# Tuning a minibinder against a DUF2116 zinc-ribbon protein

The site on this target, a DUF2116 family Zn-ribbon domain-containing protein from Rikenellaceae, posed a problem of mixed chemistry. A binder had to cover hydrophobic side chains on a helix and nearby strands while satisfying the backbone groups and acidic residues around them. All structures and binding effects described here came from computational prediction, not from laboratory measurement.

Target sequence: MEEENRYCPNCNGLISGRSDKRFCSDSCRTMYNNRIYRERREEVARIDRILKKNHAIIEKLYAMGERRISFVALFGMGFNFDYMTSLRENPDTGSSFIIGCYDYSYIIGNDGTVVIDRKRTTLL

Starting 71-residue binder: MREIYLFVRDYLRENPDVSFQEALRRAQRFAARNGISQSEFNRAAAKIIRYRQRNGRFDPSDEEIEAMARQ

Co-folded model of the target and the binder:
Amino acid sequence: MEEENRYCPNCNGLISGRSDKRFCSDSCRTMYNNRIYRERREEVARIDRILKKNHAIIEKLYAMGERRISFVALFGMGFNFDYMTSLRENPDTGSSFIIGCYDYSYIIGNDGTVVIDRKRTTLL
Amino acid sequence: MREIYLFVRDYLRENPDVSFQEALRRAQRFAARNGISQSEFNRAAAKIIRYRQRNGRFDPSDEEIEAMARQ
Repeated sequence: MEEENRYCPNCNGLISGRSDKRFCSDSCRTMYNNRIYRERREEVARIDRILKKNHAIIEKLYAMGERRISFVALFGMGFNFDYMTSLRENPDTGSSFIIGCYDYSYIIGNDGTVVIDRKRTTLL
Repeated sequence: MREIYLFVRDYLRENPDVSFQEALRRAQRFAARNGISQSEFNRAAAKIIRYRQRNGRFDPSDEEIEAMARQ
């Protein structure tokens, strides 16, 4: 007598045989694991592209000498405010955050001015 | 600024799968259609982002929106 029906995570077919069997076949196990791996990599790649674009925007502005830019201008360049590499409270104000984008940082001021800086690594 | 805060909050509540970035894009179009200056949108967007950074999400109460609008 069956305790309960088990379905293959890959093909949704009924699993028969030993109770510890998780897939209907080795082929289904391999296909499922490859799909899960690919899906995880696709999400990482999506976020990587966003972060790379943000970095390219800030890097270009910084190289041009721009240290202050309005939110609207930065937003219009395609800068994505949903993703960052770090976030910490600004010790000078306590009410703003220092946001990281790889080797750059930025602070969003109350007036909508974004102040861009380059993170300094002290290697001594 | 109240109008922008209400728009973003209500849009995110009504569209739980939408990204924050898309909500900001929609708010920018809303502001333009309603004659809200870029300066006012810049300030409102900054406060929305800072609120989200502090609270993890942008879901302020009506009272919080009034407080934000008075700043």

At the start, binder helix 2 lay against target F75. Helix 3 ran from target F71 and V72 toward the strand residues L87, F97 and I99, with target D82 and D111 offering negative charge in the loops. Each candidate was made by mutating the incumbent, the best design up to that point, and was compared with it. Residues belong to the binder unless identified as the target's.

## 1. Y11F/N42S

Predicted affinity rose with Y11F/N42S, and this candidate became the incumbent. S42 kept the asparagine's hydrogen bond to the backbone of target V72 but gave up its packing on that residue, while R25 gained contact with target F75. Position 11, in helix 1, had no consistent target contact before or after. Serine may have supplied the bond with less crowding, although an indirect contribution from F11 could not be excluded.

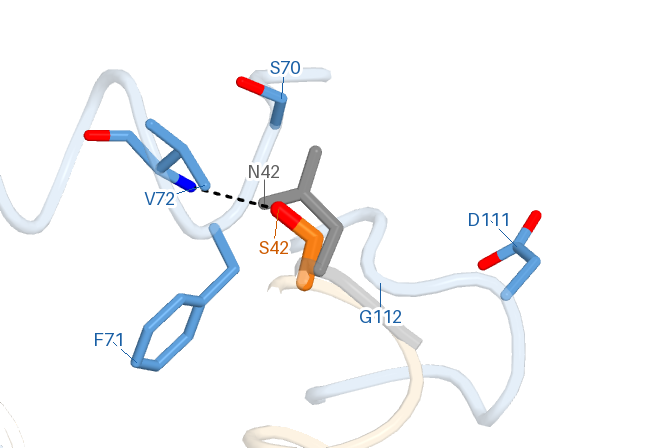
N42S beside target F71, V72 and G112, with the old side chain in gray, the new in orange and target residues in blue. Throughout, dashed lines are the polar contacts of just the one model drawn; the discussion ignores those that don't recur across predictions.

## 2. S42A/A45V

S42A/A45V scored far below the incumbent. Without its hydroxyl, position 42 lost the hydrogen bond to target V72. V45 still met target F71, but F41 no longer did, and R50 lost its bond to the backbone of target I108. Either the missing hydroxyl or the branched valine could have unsettled helix 3.

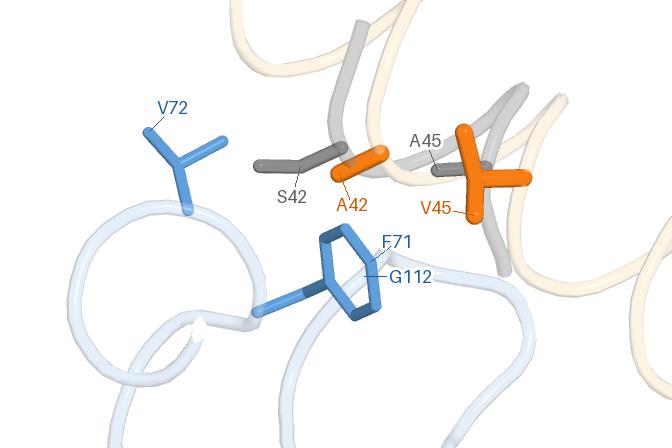
S42A and A45V with target F71, V72 and G112.

## 3. Q38E/A46S

Q38E/A46S left predicted affinity about where it was, and neither mutation was kept. Where alanine had only grazed the surface, S46 formed hydrogen bonds to the backbone of target G109, N110 and G112. E38 lost most of the glutamine's contact with target V72. The effects may have cancelled, or the new bonds may merely have replaced bonds to water.

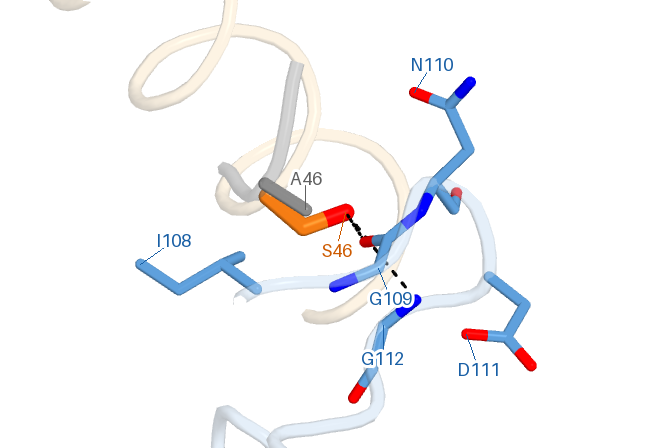
A46S beside the target segment from I108 to G112.

## 4. Q21M/Q38M

Q21M/Q38M was a much poorer predicted binder. In helix 2, Q21 had hydrogen-bonded to the backbone of target F79 and F81. Methionine lay against target F75, N80 and F81 but had no amide to make those bonds, a plausible cause of the drop. M38 also drew back from target V72, and F41 lost target F71.

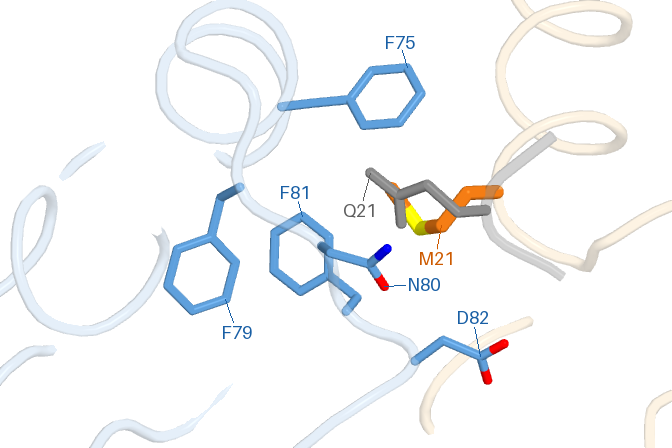
Q21M among target F75, F79, N80 and F81.

## 5. F20W/S42R

Predicted affinity fell steeply with F20W/S42R. In the incumbent, F20 rested against target D82 and S42 bonded to the backbone of target V72. The candidate could not be placed reliably on the target, so its contacts were unknown. Both side chains grew, making crowding possible but unproven.

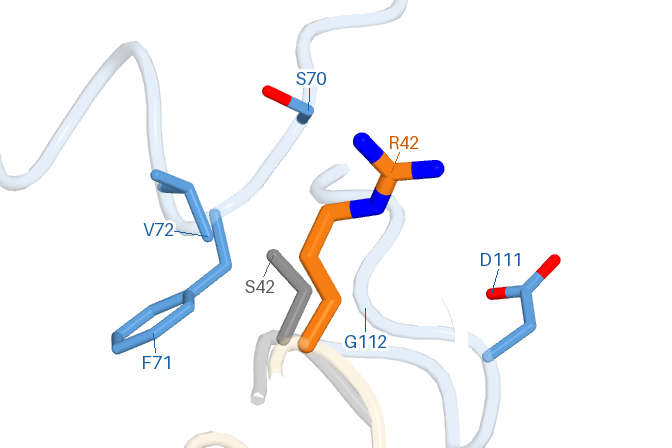
S42R near target S70, F71, V72 and D111.

## 6. R25W/S42V

R25W/S42V was predicted to bind far more weakly, and no dependable binding arrangement emerged. Valine lacked the hydroxyl that suited serine to the backbone of target V72, while tryptophan put a rigid ring where flexible R25 had met target F75. Either change could have been responsible.

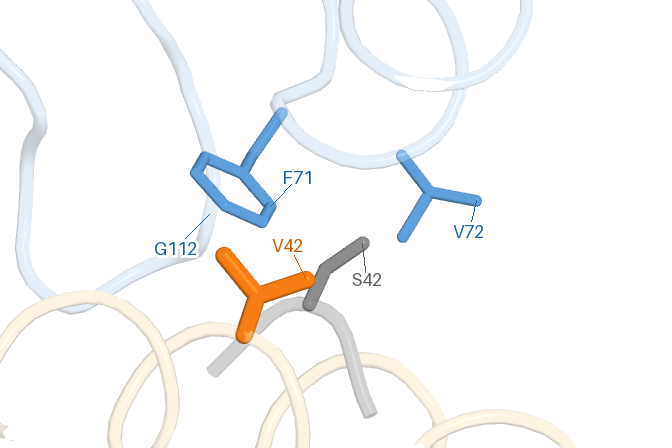
S42V with target F71, V72 and G112.

## 7. F20H/R52F

F20H/R52F scored about level with the incumbent and was not adopted. F52 lost the arginine's salt bridge to target D82 and found no lasting partner, and H20 only brushed that aspartate. Among other shifts, Q21 gained a backbone hydrogen bond with target D82 and L24 reached target F71. The salt bridge thus appeared dispensable, perhaps because such contacts compensated.

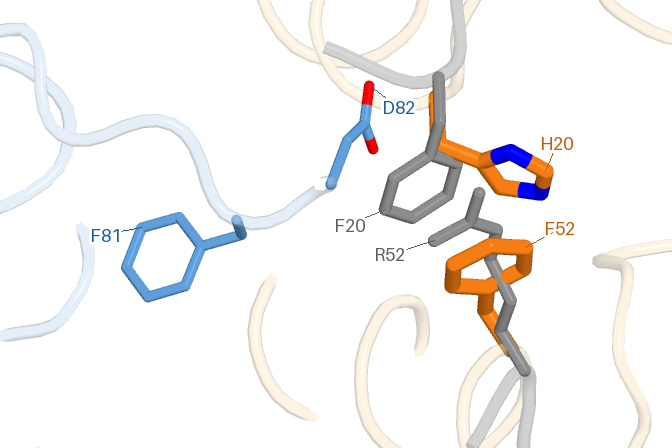
R52F and F20H beside target F81 and D82.

## 8. L24M/Q28I

Predicted affinity hardly moved with L24M/Q28I, so the incumbent stayed. Both helix 2 positions remained against target F75, and the longer M24 also reached target F71. Elsewhere, K47 and R50 stopped packing against target N110. The aromatic patch seemed to accept other hydrophobic partners without a net benefit.

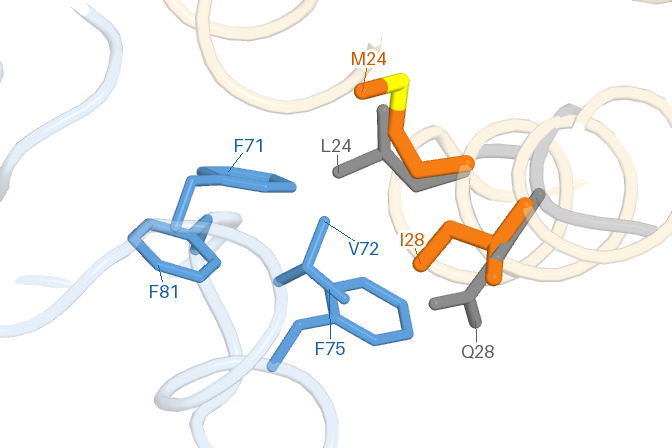
L24M and Q28I with target F71, V72, F75 and F81.

## 9. I49Y/R54I

I49Y/R54I was predicted to bind about as tightly as the incumbent and was set aside. Y49 kept the contacts with target F71, F81 and I108, adding target I99 and a hydrogen bond to the backbone of target F81. I54 gave up the arginine's salt bridge to target E89, its bond to the backbone of target G94 and most of its contact with target F97. A gain at one position may have masked a loss at the other.

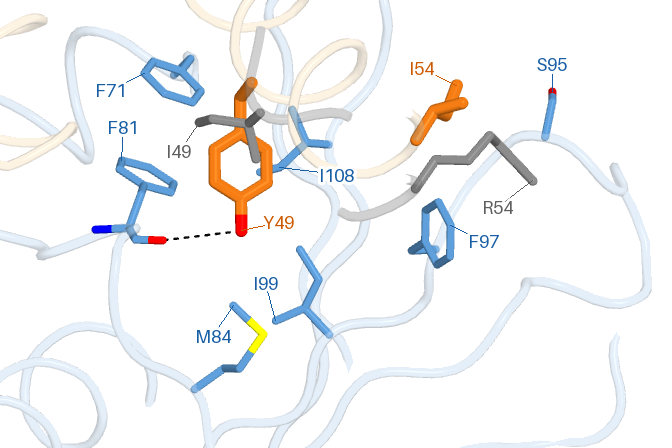
I49Y and R54I among target F71, F81, F97, I99 and I108.

## 10. R25E/R50F

R25E/R50F made little difference to predicted affinity and was not carried forward. E25 still touched target F75 despite the reversed charge. R50 had hydrogen-bonded to target N110 and the backbone of target S95 and I108, whereas F50 lay against target S95, S96 and F97. Packing by the ring may have made up for the lost polar contacts.

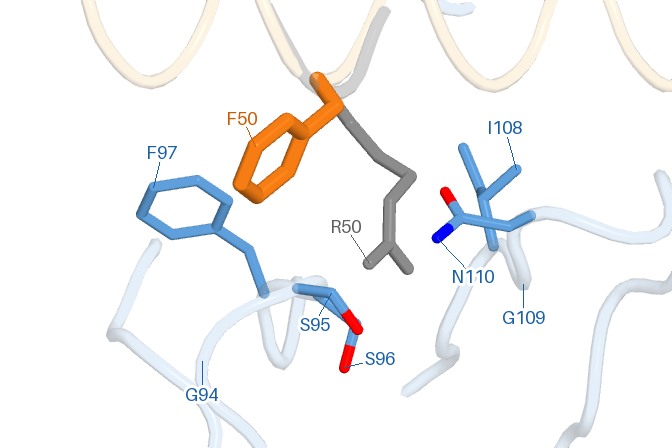
R50F near target S95, S96, F97, I108 and N110.

## 11. R25H/A45D

Predicted affinity decreased sharply with R25H/A45D, and the modelled complex was too uncertain to yield contacts. Previously, R25 had touched target F75 and A45 had faced target F71. Pressing a carboxylate against a phenyl ring is usually costly, which made D45 the likelier cause, though H25 was not tested separately.

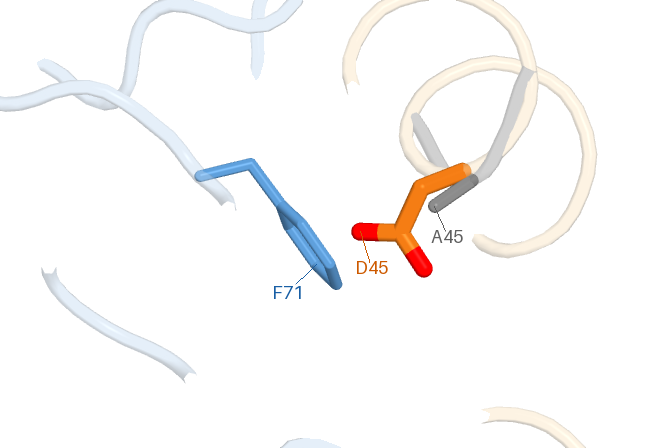
A45D beside target F71, with the candidate laid onto the incumbent's pose.

## 12. S42F/R43E

S42F/R43E was a far poorer predicted binder, with no trustworthy placement on the target. The phenylalanine side chain could not reproduce the serine's hydrogen bond to target V72, and glutamate put a negative charge where R43 had met target D111. A lost bond, added bulk and charge repulsion were all possible explanations.

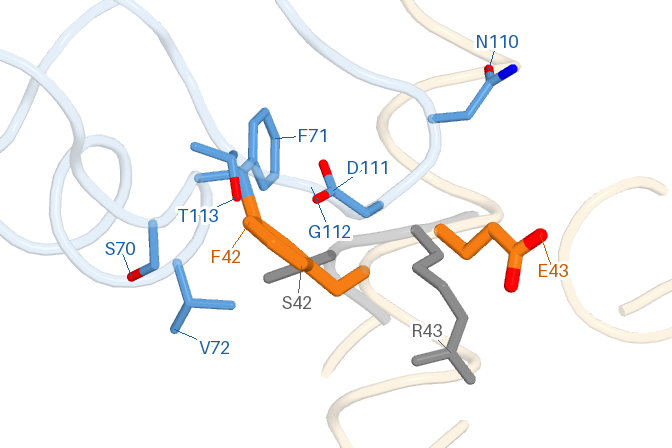
S42F and R43E near target F71, V72, D111 and G112.

## 13. R50V/R54E

R50V/R54E scored far below the incumbent. The short V50 lost all of the arginine's hydrogen bonds and scarcely reached the target. E54 stayed against target F97 but lost the links to target E89 and G94. Each arginine had been replaced in an earlier candidate without net harm, so the cause may have been losing both together, the poor reach of valine, or repulsion between E54 and target E89.

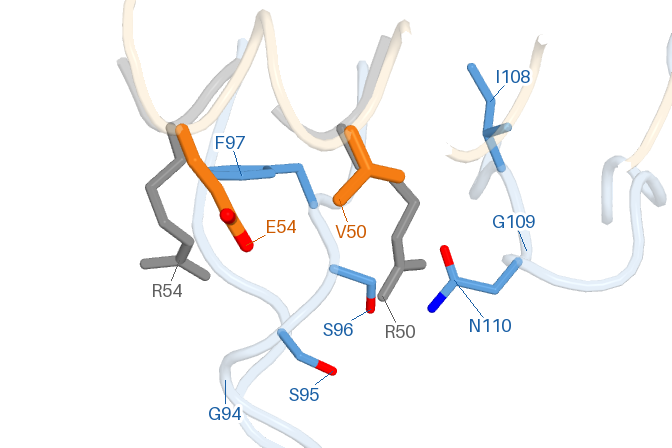
R50V and R54E with target G94, S95, F97, I108 and N110.

## 14. F20Y/A45L

F20Y/A45L was predicted to bind more weakly. Y20 kept little of the contact with target D82, while L45 met target F71 as alanine had. Although Q21 and S42 gained contacts, Q38, F41 and I49 parted from target V72, F71 and F81, respectively. The larger leucine may have shifted helix 3 on the hydrophobic patch.

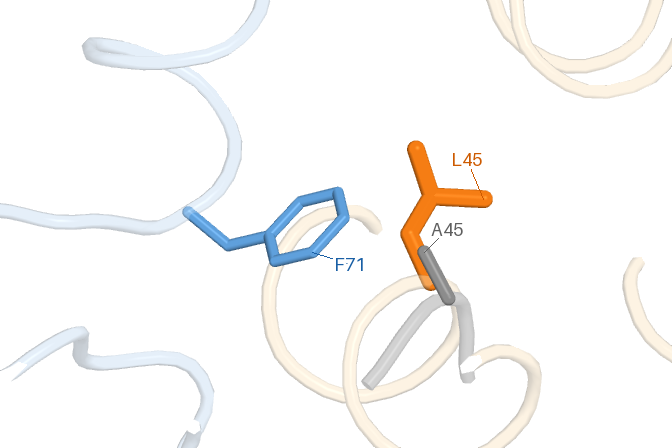
A45L next to target F71.

## 15. A45V/R52F

With A45V/R52F, predicted affinity fell a long way. No reliable complex showed what replaced the contact between A45 and target F71 or the salt bridge between R52 and target D82. Because R52F had been tolerated alongside F20H, suspicion fell on valine, which is bulkier than alanine and less suited to a helix.

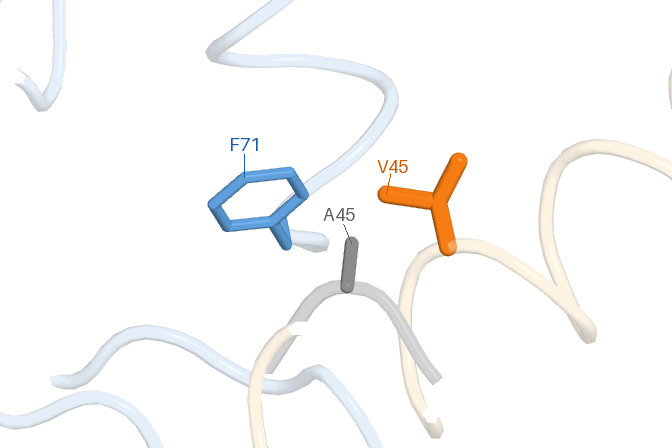
A45V next to target F71.

## 16. Q28N/R43K

Q28N/R43K scored roughly the same as the incumbent and did not replace it. K43 preserved both the positive charge and the contact with target D111. The shorter N28 largely withdrew from target F75, suggesting that the glutamine's contact there contributed little.

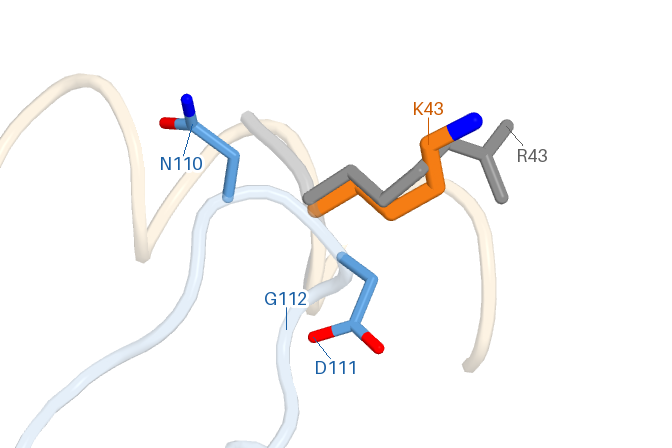
R43K beside target N110, D111 and G112.

## 17. K47H/Q53L

Predicted affinity increased with K47H/Q53L, and both mutations passed into the new incumbent. H47 kept the lysine's contact with target N110 and added a hydrogen bond to its backbone. L53 retained target L87, F97 and I99 and also reached target M84. Leucine probably suited this nonpolar cluster better than a polar amide did, but the two contributions could not be separated.

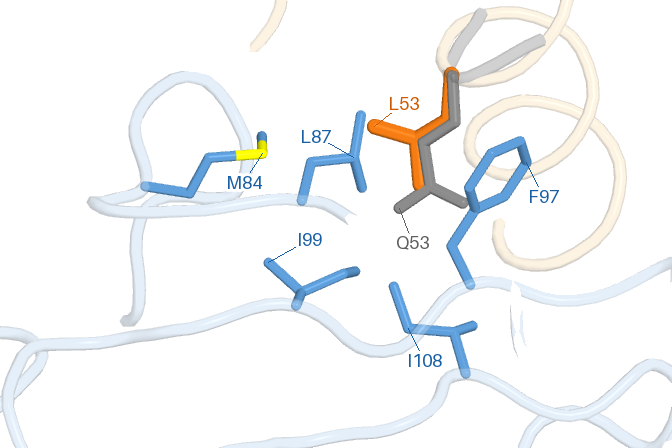
Q53L among target M84, L87, F97 and I99.

## 18. S42E/R50Q

S42E/R50Q left predicted affinity essentially unchanged and was not retained. E42 kept the bond to the backbone of target V72, added one to target S70 and lay against target F71 and V72, so a longer polar residue could fit here. Q50 held on to target S96 and I108 but lost target S95 and N110, and H47 lost its hydrogen bond. These gains and losses may have balanced.

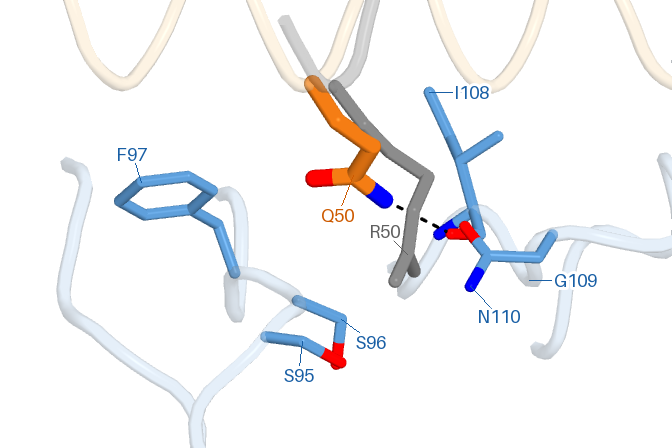
R50Q near target S95, S96, I108 and N110.

## 19. A45F/L53I

A45F/L53I was predicted to bind much more weakly. I53 kept target L87 and F97 but lost target M84 and I99, perhaps because isoleucine branches closer to the backbone than leucine. F45 touched only target F71, as alanine had, so its bulk brought no new partner. Crowding there and thinner packing at position 53 could both have contributed.

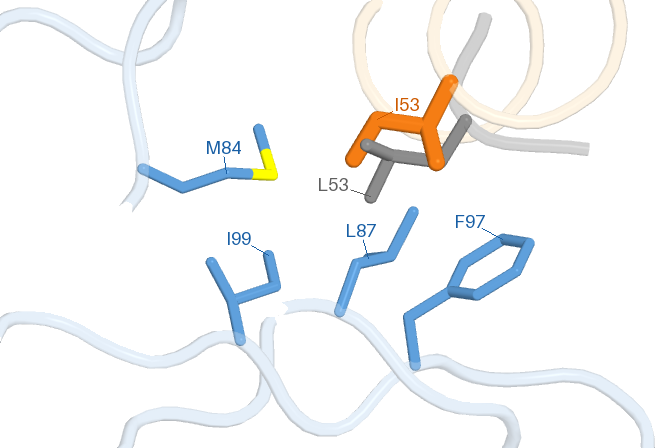
L53I with target M84, L87, F97 and I99.

## The final design

The best design was candidate 17, carrying Y11F/N42S/K47H/Q53L. It was a far better predicted binder than the starting design, and its interface was modelled with confidence.

Final sequence: MREIYLFVRDFLRENPDVSFQEALRRAQRFAARNGISQSEFSRAAAHIIRYRLRNGRFDPSDEEIEAMARQ

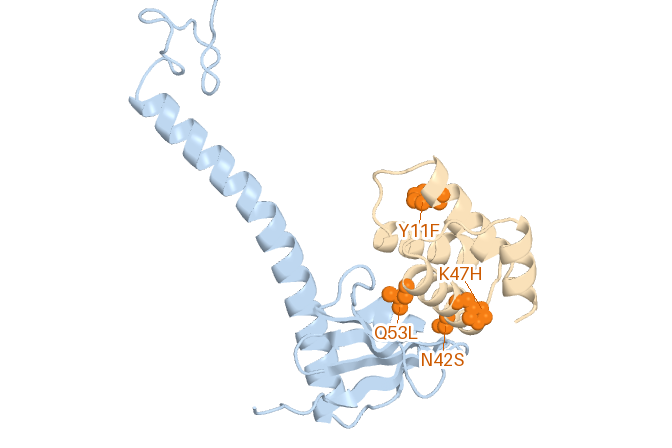
The whole final complex, with the target in pale blue, the binder in pale orange and side chains that differ from the start as orange spheres.

## What this target wants from a binder

The predictions favored hydrophobic packing bordered by hydrogen bonds to the target backbone. F41, A45 and I49 covered target F71, helix 2 covered target F75, and leucine at position 53 met target M84, L87, F97 and I99. Around them, the favored polar residues were glutamine at 21 for the backbone of target F79 and F81, serine at 42 for that of target V72, and histidine at 47 for that of target N110. Glutamate at 42 was also tolerated.

There was more latitude at positions 24, 25, 28 and 52, and position 49 accepted tyrosine. R50 and R54 supplied further polar contacts, and each could be exchanged in some candidates while the other remained. Extra hydrogen bonds did not always raise predicted affinity.

The most consistent preference was for alanine at 45, since every candidate that replaced it scored lower. The predictions also disfavored candidates with a nonpolar residue or arginine at 42, methionine at 21, isoleucine at 53, or glutamate at 43 or 54 near the target's acidic residues. Because the mutations came in pairs, these preferences for single positions remained inferences.